# Design review: a nanobody against a putative CheY receiver protein

The target is the putative chemotaxis response regulator receiver protein CheY from Nitrosopumilaceae, possibly just one domain of it.

Target sequence: MKIRVMLIDDYHDVTGVISEFLGFNSIDVIAIGRNGKEAVELYKKYSPDVVVMDYLMPQYNGLYGLENIRKINPNAKVIMLTGSVDEKLQDELIAQGASEILPKPSSMNIIMETIKKVSINNSIPLSN

Starting nanobody: QVQLQESGGGLVQPGGSLRLSCAASGSFSIILAMGWYRQTPGNQRELVATIRISGRINYADSLKGRFTISRENAENTVYLQMNSLKPEDTAIYYCKYILLDLSGTWAEYWGQGTQVTVSS

In silico complex, binder last:
């Protein structure tokens, strides 16, 4: 069965291309949003298995999206993508309940493996 | 390293045709998308056309019907056939690739640009 994924990234051309590639690999991208506010709205509407979300986005960033999605569903599975090495930011994302934090860029294999891992109900949280 | 080689630009009369090509070479694993953008002085680059690995094609609304994007996968080459050219099509045309490098990480690459001039 396909894992239902929501992608949140402000680069529309890239998200379409990535969505198509994930579809070839049995990951169904059911919604695409462009900021943290859209992430919250789409989460309510589509109830995805996993959210993959950029941190750095105009207006409503990924932390906003993470916080408010977790208010809707405290068990939400959210993978954060960040180019920042700022330990304070990473600590805040962990504290707000990010399921994983991946560097931007990450290989597509790592992204797909992480989606699969966090989609499983009995997953053990990773410390890194 | 990825290198993009554009060709096919030049000077043409109104109503004429040109065919642009852009070939990718170097170290990469998968081409996810290819496309063409254009830029006039003082303006941002604007979309002309894209083609994805699936074959899905998108055109800028105003250019549909006059321009045709195509590709040759064996040569990692994207083409833009431009027909019925107008002076307003005068611009620097850039190819763009979205691809996975050998580590599987996606990146965008831009060509150096080729000038298309449609004489008035």
């Amino acid at each position: 069965m396909k894992i239902r994924v929501m992608l949140i990234d402000d680069y529309h051309d890239v998200t379409g291309v990535i969505s198509e590639f994930l579809g070839f690999n049995s990951i169904d991208v059911i919604a695409i949003g462009r900021n943290g506010k859209e992430a919250v709205e789409l989460y309510k509407k589509y109830s995805p298995d996993v959210v993959v979300m950029d941190y750095l986005m105009p207006q409503y960033n990924g932390l906003y999206g993470l916080e408010n999605i977790r208010k809707i569903n405290p068990n939400a599975k959210v993978i954060m993508l960040t180019g920042s090495v700022d330990e304070k930011l990473q600590d805040e994302l962990i504290a707000q309940g990010a399921s994983e934090i991946l560097p931007k860029p990450s290989s597509m294999n790592i992204i797909m493996e992480t989606i699969k891992k966090v989609s499983i109900n009995n997953s053990i949280p990773l410390s890194n | 390293q990825v290198q993009l080689q554009e060709s096919g630009g030049g000077l043409v009369q109104p109503g004429g045709s040109l065919r642009l090509s852009c070939a990718a070479s170097g170290s990469f694993s998968i081409i996810l998308a290819m496309g063409w953008y254009r830029q006039t002085p003082g303006n941002q680059r604007e979309l002309v056309a894209t083609i994805r690995i699936s074959g899905r094609i998108n055109y800028a609304d105003s250019l549909k019907g006059r321009f045709t994007i195509s590709r040759e996968n064996a040569e990692n080459t994207v083409y833009l056939q431009m027909n019925s050219l107008k002076p307003e099509d005068t611009a620097i045309y850039y190819c763009k690739y979205i691809l996975l490098d050998l580590s599987g990480t996606w990146a965008e690459y831009w060509g150096q640009g080729t000038q298309v001039t449609v004489s008035s």

Numbering runs sequentially along each chain and follows no antibody scheme. All structures and binding outcomes here are computer predictions, not measurements.

The starting design lies against a helical face of the target. In CDR1, Leu32 rests on target Val17 and Phe21. In CDR2, Arg52 and Ser54 meet target Glu20. CDR3 covers target Val14, Val17, Ile18 and Phe21 and extends to Pro105 and Met108. Each step mutates the best design so far, called the reference, and is compared with it.

## Around target Val17 and Glu20

Step 1 is R56H+I98P. In CDR2, Arg56 grazes target Glu20, while Ile98 in CDR3 packs against target Val17. With both mutations introduced, predicted binding is severely impaired. No reliable pose emerges. Proline removes a backbone NH and restricts the chain, so it may distort the base of CDR3, though this pair does not isolate it.

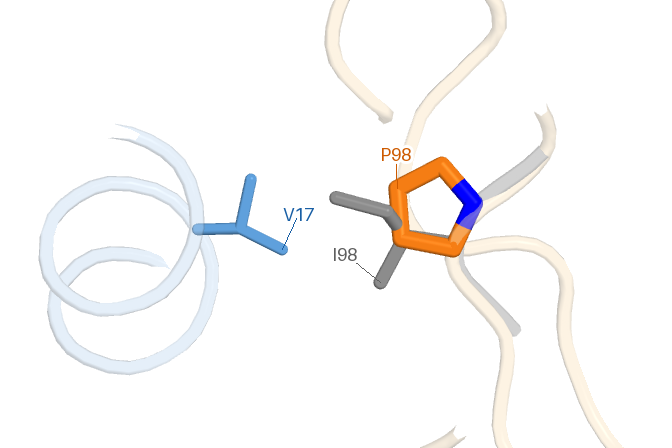
I98P overlaid on the reference pose beside target Val17, with the old side chain gray, the new one orange and target residues blue. In every panel, a dashed line is a polar contact in that particular model; the text follows the consensus of the predictions, so the two can differ.

Step 2 is S54F+S103H+T105Q. Ser54 hydrogen-bonds to target Glu20 through both backbone and side chain. In CDR3, Ser103 brushes target Ser107 and Thr105 lies on target Pro105. These substitutions greatly reduce predicted affinity, leaving the binder's placement uncertain. Phenylalanine cannot replace a hydroxyl's bond to a carboxylate, but any of the three could be responsible.

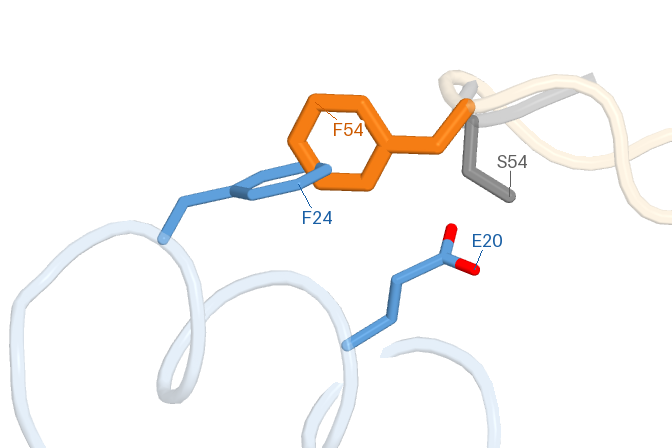
S54F overlaid on the reference pose, with target Glu20 and Phe24.

Step 3 is R52F+R56H. Arg52 lies against target Gly16 and Glu20, and Arg56 skims Glu20. The variant brings no predicted gain or loss and is not kept. Phe52 spreads over target Asp13, Gly16, Val17 and Glu20, while His56 has no lasting contact. Binder Thr50 and Ile98 reach target Asp13, but Leu32 leaves target Phe21, so gains and losses may cancel. The tolerance of R56H here points to proline as the problem in step 1.

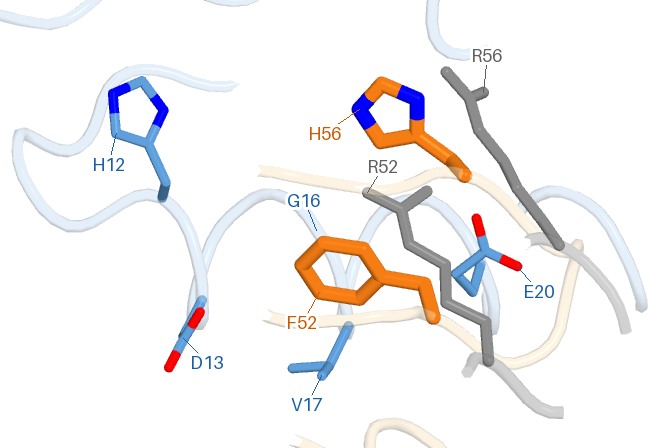
R52F+R56H, with target His12, Asp13, Gly16, Val17 and Glu20.

Step 4 is S54T+S103N, changing the serine bonded to target Glu20 and the one near target Ser107. With these in place, the binder is predicted to fall far below the reference, and it finds no dependable pose. Both replacements stay polar, and the contacts do not explain so large a loss.

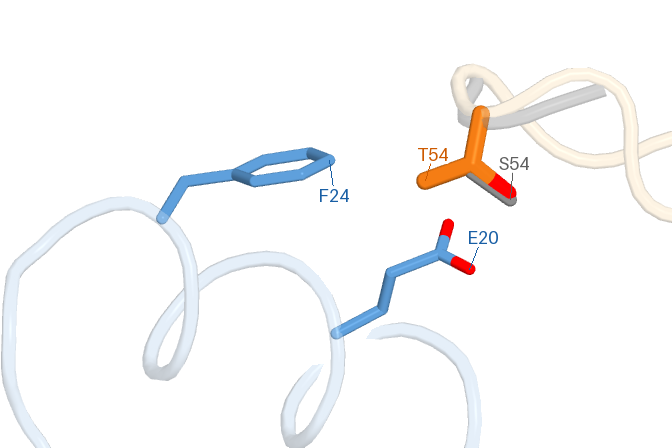
S54T overlaid on the reference pose, with target Glu20 and Phe24.

## The face around target Val17 and Phe21

Step 5 is L32N, at the CDR1 leucine resting on target Val17 and Phe21. The computed effect on binding is strongly unfavorable, with no trustworthy pose. Asparagine is close to leucine in size, but its amide probably pays a cost for burial against hydrocarbon that offers no hydrogen-bond partner.

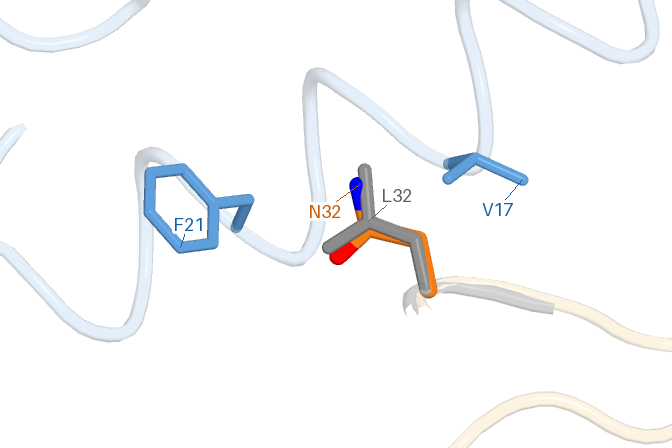
L32N overlaid on the reference pose, with target Val17 and Phe21.

Step 6 is L32I+G104A. Leu32 covers the same two target residues, and Gly104 in CDR3 forms a backbone-to-backbone hydrogen bond with target Met108. Predicted affinity is much lower than the reference's, and the complex is poorly defined. Isoleucine branches nearer the backbone than leucine, and alanine adds a methyl where the chains approach closely. Either could spoil the fit.

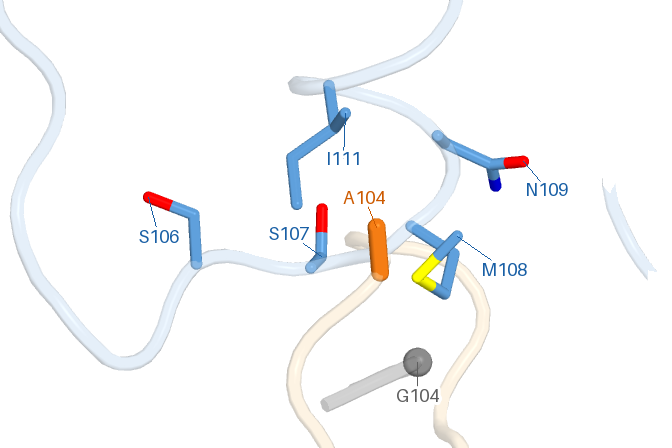
G104A overlaid on the reference pose, with target Ser106, Ser107, Met108, Asn109 and Ile111.

Step 7 is S54R+L100I. Ser54 bonds to target Glu20, and Leu100 in CDR3 packs against target Phe21 and Met108. Introducing the pair sharply impairs predicted binding, and no settled pose results. Placing arginine near a glutamate does not guarantee a salt bridge, and isoleucine may fit the leucine's site poorly. The two effects cannot be separated.

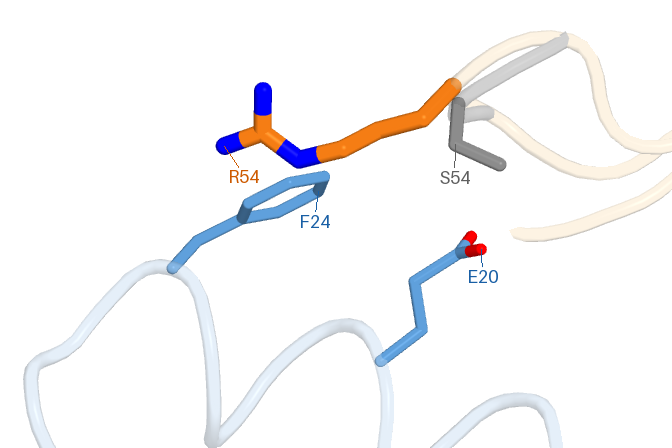
S54R overlaid on the reference pose, with target Glu20 and Phe24.

Step 8 is A33S, at a CDR1 alanine in slight contact with target Val17. The substitution enhances predicted affinity and becomes the reference. Ser33 lightly touches target Asp13 and Val17, and the pose shifts. Framework Tyr37 now meets target Tyr11 and Asp13, and Gln44 meets target Pro58. Binder Leu32 and Leu100 lose target Phe21, and Gly104 loses its backbone bond. A hydroxyl may suit the neighborhood of Asp13, but the gain seems to involve the whole repositioning.

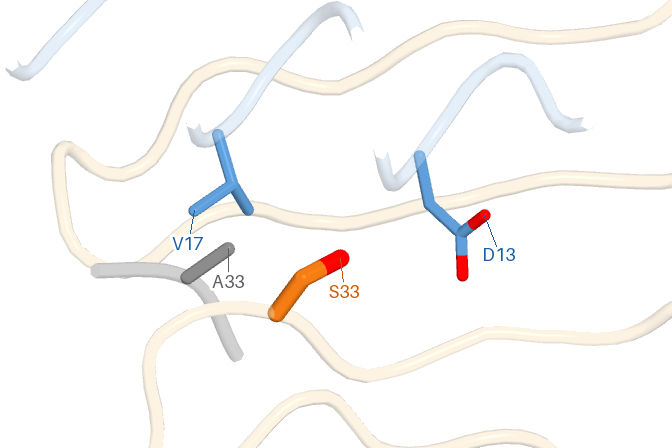
A33S, with target Asp13 and Val17.

## Target Phe24 and the Pro105 loop

Step 9 is S54Q. In the new reference, Ser54 makes a hydrogen bond to target Glu20. The variant is predicted to bind about as well and is set aside. Gln54 gives up that bond and just reaches target Phe24. The serine's bond therefore looks dispensable in this pose, and a longer side chain can fit.

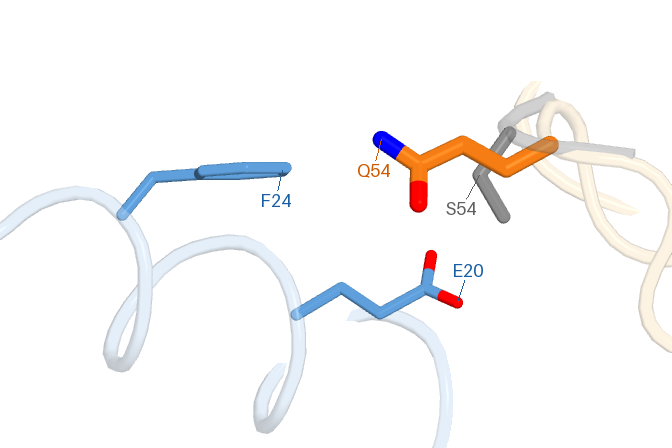
S54Q, with target Glu20 and Phe24.

Step 10 is L32V+T105Y. Leu32 now rests on target Val17 alone, and Thr105 on target Pro105 and Ser106. With this pair, the binder greatly underperforms the reference in the prediction and has no convincing pose. The shorter valine may leave a gap, or tyrosine may crowd the target loop. This step alone cannot say which.

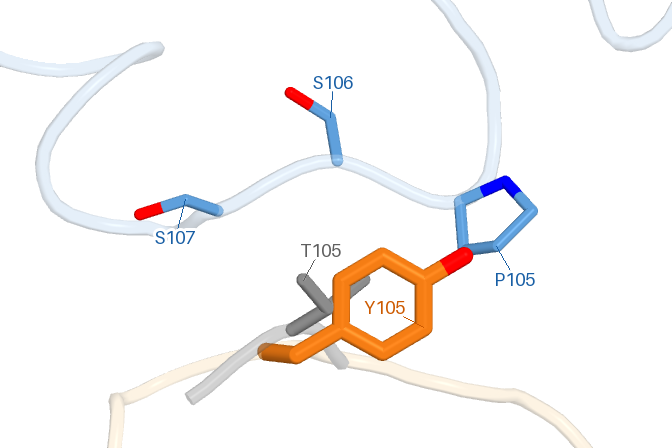
T105Y overlaid on the reference pose, with target Pro105, Ser106 and Ser107.

Step 11 is S54Q+T105Y+W106V. Ser54 bonds to target Glu20, and Thr105 lies on the target's Pro105 loop. Trp106 in CDR3 contacts target Val14, Ile18, Lys104, Met108 and Ile111 and hydrogen-bonds to the backbone of target Ser106. The computed effect is favorable, and all three are carried forward.

Gln54 packs on target Phe24, Tyr105 spans target Pro105 to Ser107, and Val106 keeps only target Ile18 and Met108. Binder Leu32 and Leu100 regain target Phe21, Leu100 also meets Met108, and the framework contacts from step 8 disappear. Removing the bulky tryptophan may let the leucines settle, although no single mutation can be credited. Since Tyr105 is accommodated here, L32V becomes the likelier cause in step 10.

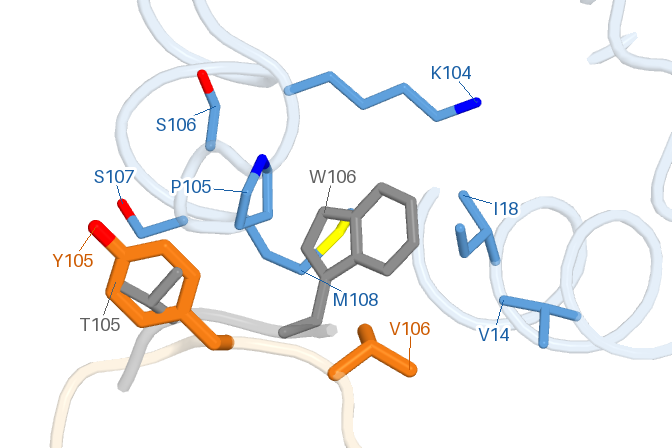
W106V and T105Y, with target Val14, Ile18, Lys104, Pro105, Ser106, Ser107 and Met108.

## Target Phe21 and its neighbors

Step 12 is L32I alone, with Leu32 again on target Val17 and Phe21. Predicted affinity is far lower, and the binder cannot be placed reliably. Isoleucine has the same atoms as leucine, so hydrophobicity is not enough. Together with the asparagine and valine variants, this suggests that the site needs leucine's shape as well as its nonpolar character.

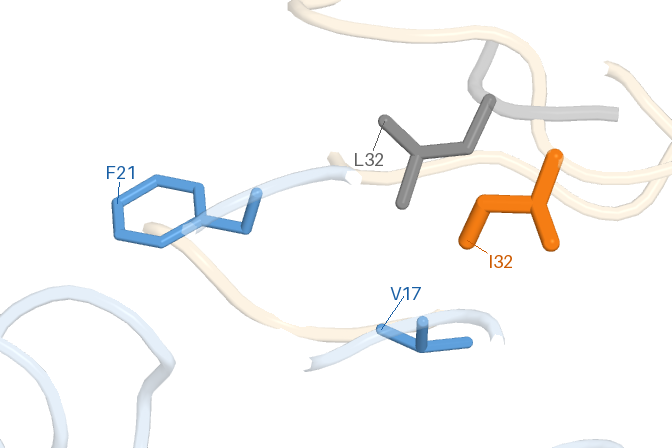
L32I, with target Val17 and Phe21.

Step 13 is L100V+S103T. Leu100 sits against target Phe21 and Met108, and Ser103 grazes target Ser107. If both are introduced, predicted binding suffers heavily. Val100 holds no stable contact, whereas Thr103 touches Ser107 as lightly as serine did. Binder Ser33 gains packing on target Val17. The likeliest cause is that valine is too short to reach the hydrophobic pair.

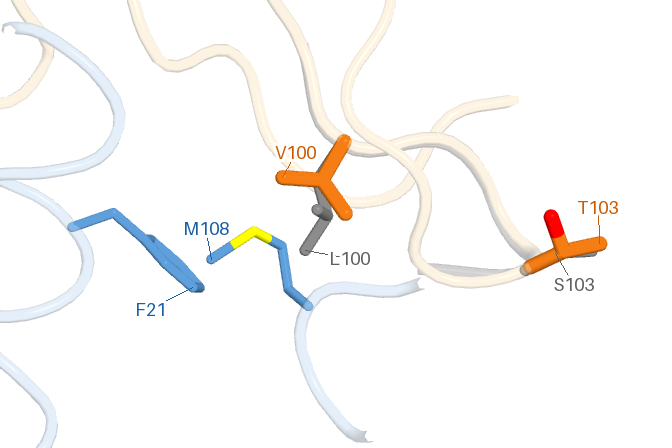
L100V+S103T, with target Phe21 and Met108.

Step 14 is I30M+I53F. Ile30 in CDR1 has no persistent target contact, and Ile53 in CDR2 rests on target Phe24. The substitutions greatly enhance predicted affinity, giving a new reference. Met30 reaches target Phe21, Phe53 covers target Glu20, Phe21 and Phe24, and binder Ile98 picks up target Val14. A flexible methionine and a broad ring plausibly bury more of the target's two phenylalanines, but their shares of the gain are unknown.

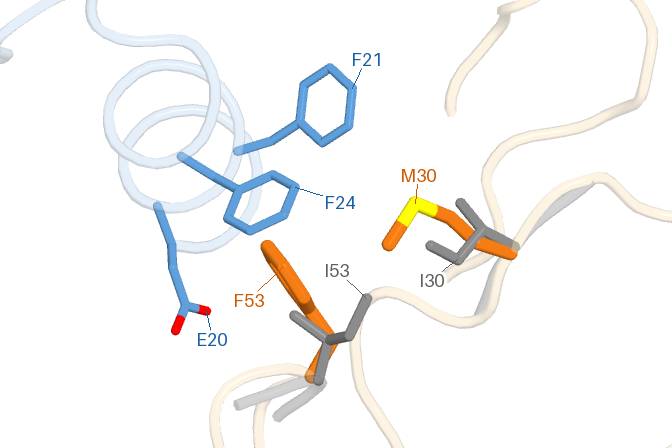
I30M+I53F, with target Glu20, Phe21 and Phe24.

## Target Glu20 and Met108

Step 15 is M34S+R52T. Met34 in CDR1 makes no regular target contact. Arg52 now forms a salt bridge with target Glu20, hydrogen-bonds to the backbone of target Gly16, and packs on both and on Val17. The variant is predicted to bind better and is kept.

Ser34 stays out of contact, while Thr52 packs against target Glu20 and hydrogen-bonds to it. Binder Gln54 adds backbone and side-chain bonds to that glutamate, and Ser33 packs on target Val17. The smaller threonine may let CDR2 close around the carboxylate, though an indirect contribution from Ser34 remains possible.

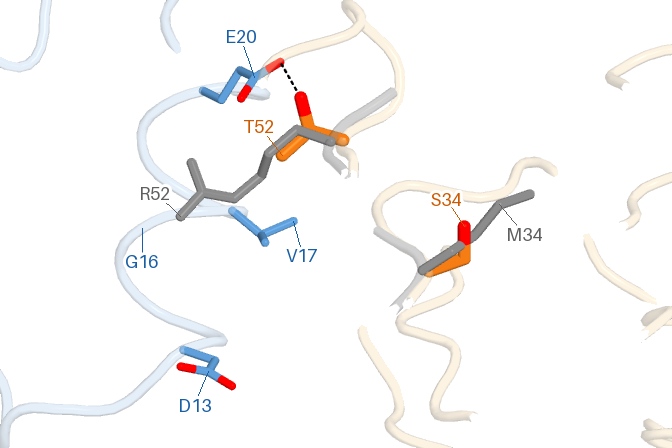
M34S+R52T, with target Asp13, Gly16, Val17 and Glu20.

Step 16 is L32I+S103V+G104I. Leu32 covers target Val17 and Phe21, Ser103 skims target Ser107, and Gly104 again has its backbone bond to target Met108. With these mutations, modelled binding falls far short of the reference and no clear pose remains. L32I could account for this by itself, as in step 12, so little is learned about the other two positions.

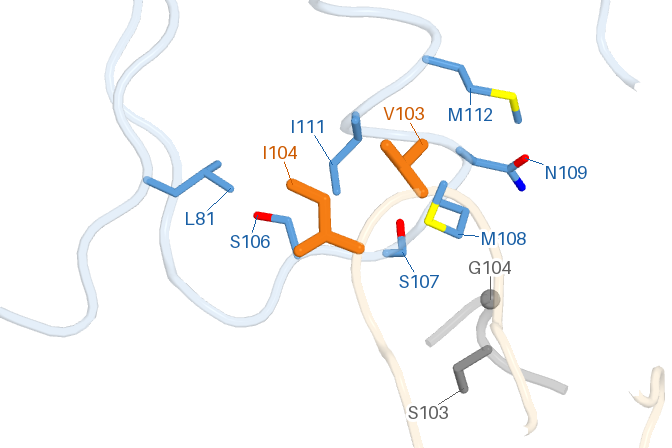
S103V and G104I overlaid on the reference pose, with target Leu81, Ser106, Ser107, Met108, Asn109, Ile111 and Met112.

Step 17 is L100Y+V106T. Both original residues pack against target Met108, and Leu100 also meets target Phe21. The computed effect is strongly unfavorable, with no reliable pose. Tyrosine may be too large for the site, and threonine puts a hydroxyl in place of a methyl beside methionine. Either could disrupt the packing.

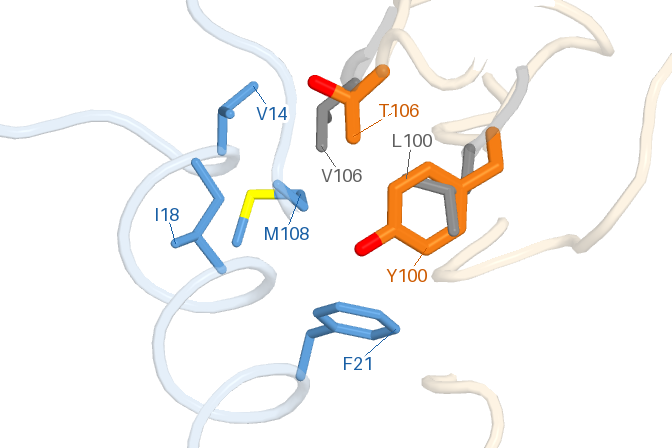
L100Y+V106T overlaid on the reference pose, with target Val14, Ile18, Phe21 and Met108.

## The complete interface

The best design comes from step 15 and carries I30M+A33S+M34S+R52T+I53F+S54Q+T105Y+W106V. It is predicted to bind far better than the start, with a confidently modelled interface.

Final sequence: QVQLQESGGGLVQPGGSLRLSCAASGSFSMILSSGWYRQTPGNQRELVATITFQGRINYADSLKGRFTISRENAENTVYLQMNSLKPEDTAIYYCKYILLDLSGYVAEYWGQGTQVTVSS

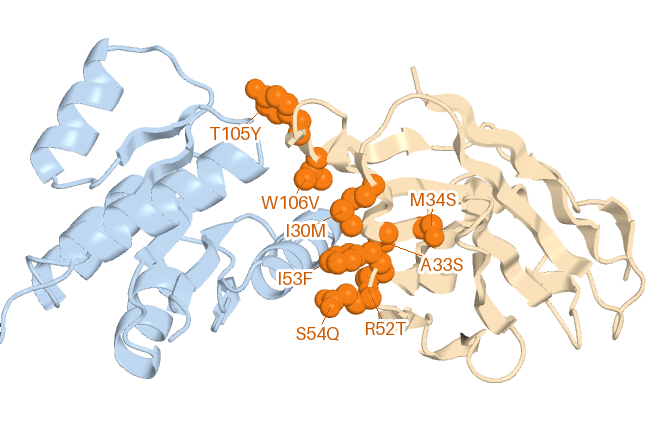
The final complex, with the target pale blue, the binder pale orange and side chains that differ from the start as orange spheres.

## What this target wants

The predictions favor well-fitted nonpolar side chains over target Val17, Phe21, Phe24 and Met108. Keep leucine at binder position 32, where the evidence is most direct, and at 100, where every replacement tried accompanies a large loss. Ile98 covers target Val14 and Val17, and small, polar Ser33 fits beside Val17. Phe53 spans the target's two phenylalanines. It arrives with Met30, whose own contact is not evident in the final model.

Around target Glu20, the favored arrangement has neutral hydrogen-bond donors, Thr52 and Gln54, with Arg56 supplying a salt bridge. At target Asp13, binder Tyr37 provides a hydrogen bond and Lys96 a salt bridge, though neither position is tested. Along target residues 105 to 108, the predictions favor binder Gly104, aromatic Tyr105 and compact, nonpolar Val106 in combination.

Avoid polar or beta-branched residues at binder position 32, a shorter or bulkier side chain at 100, and proline at 98. Treat changes at 103 and 104 cautiously, since they appear only in unfavorable combinations and are never isolated. A large residue with many contacts need not be preserved, because predicted binding improves in steps that replace both Trp106 and Arg52 with smaller side chains.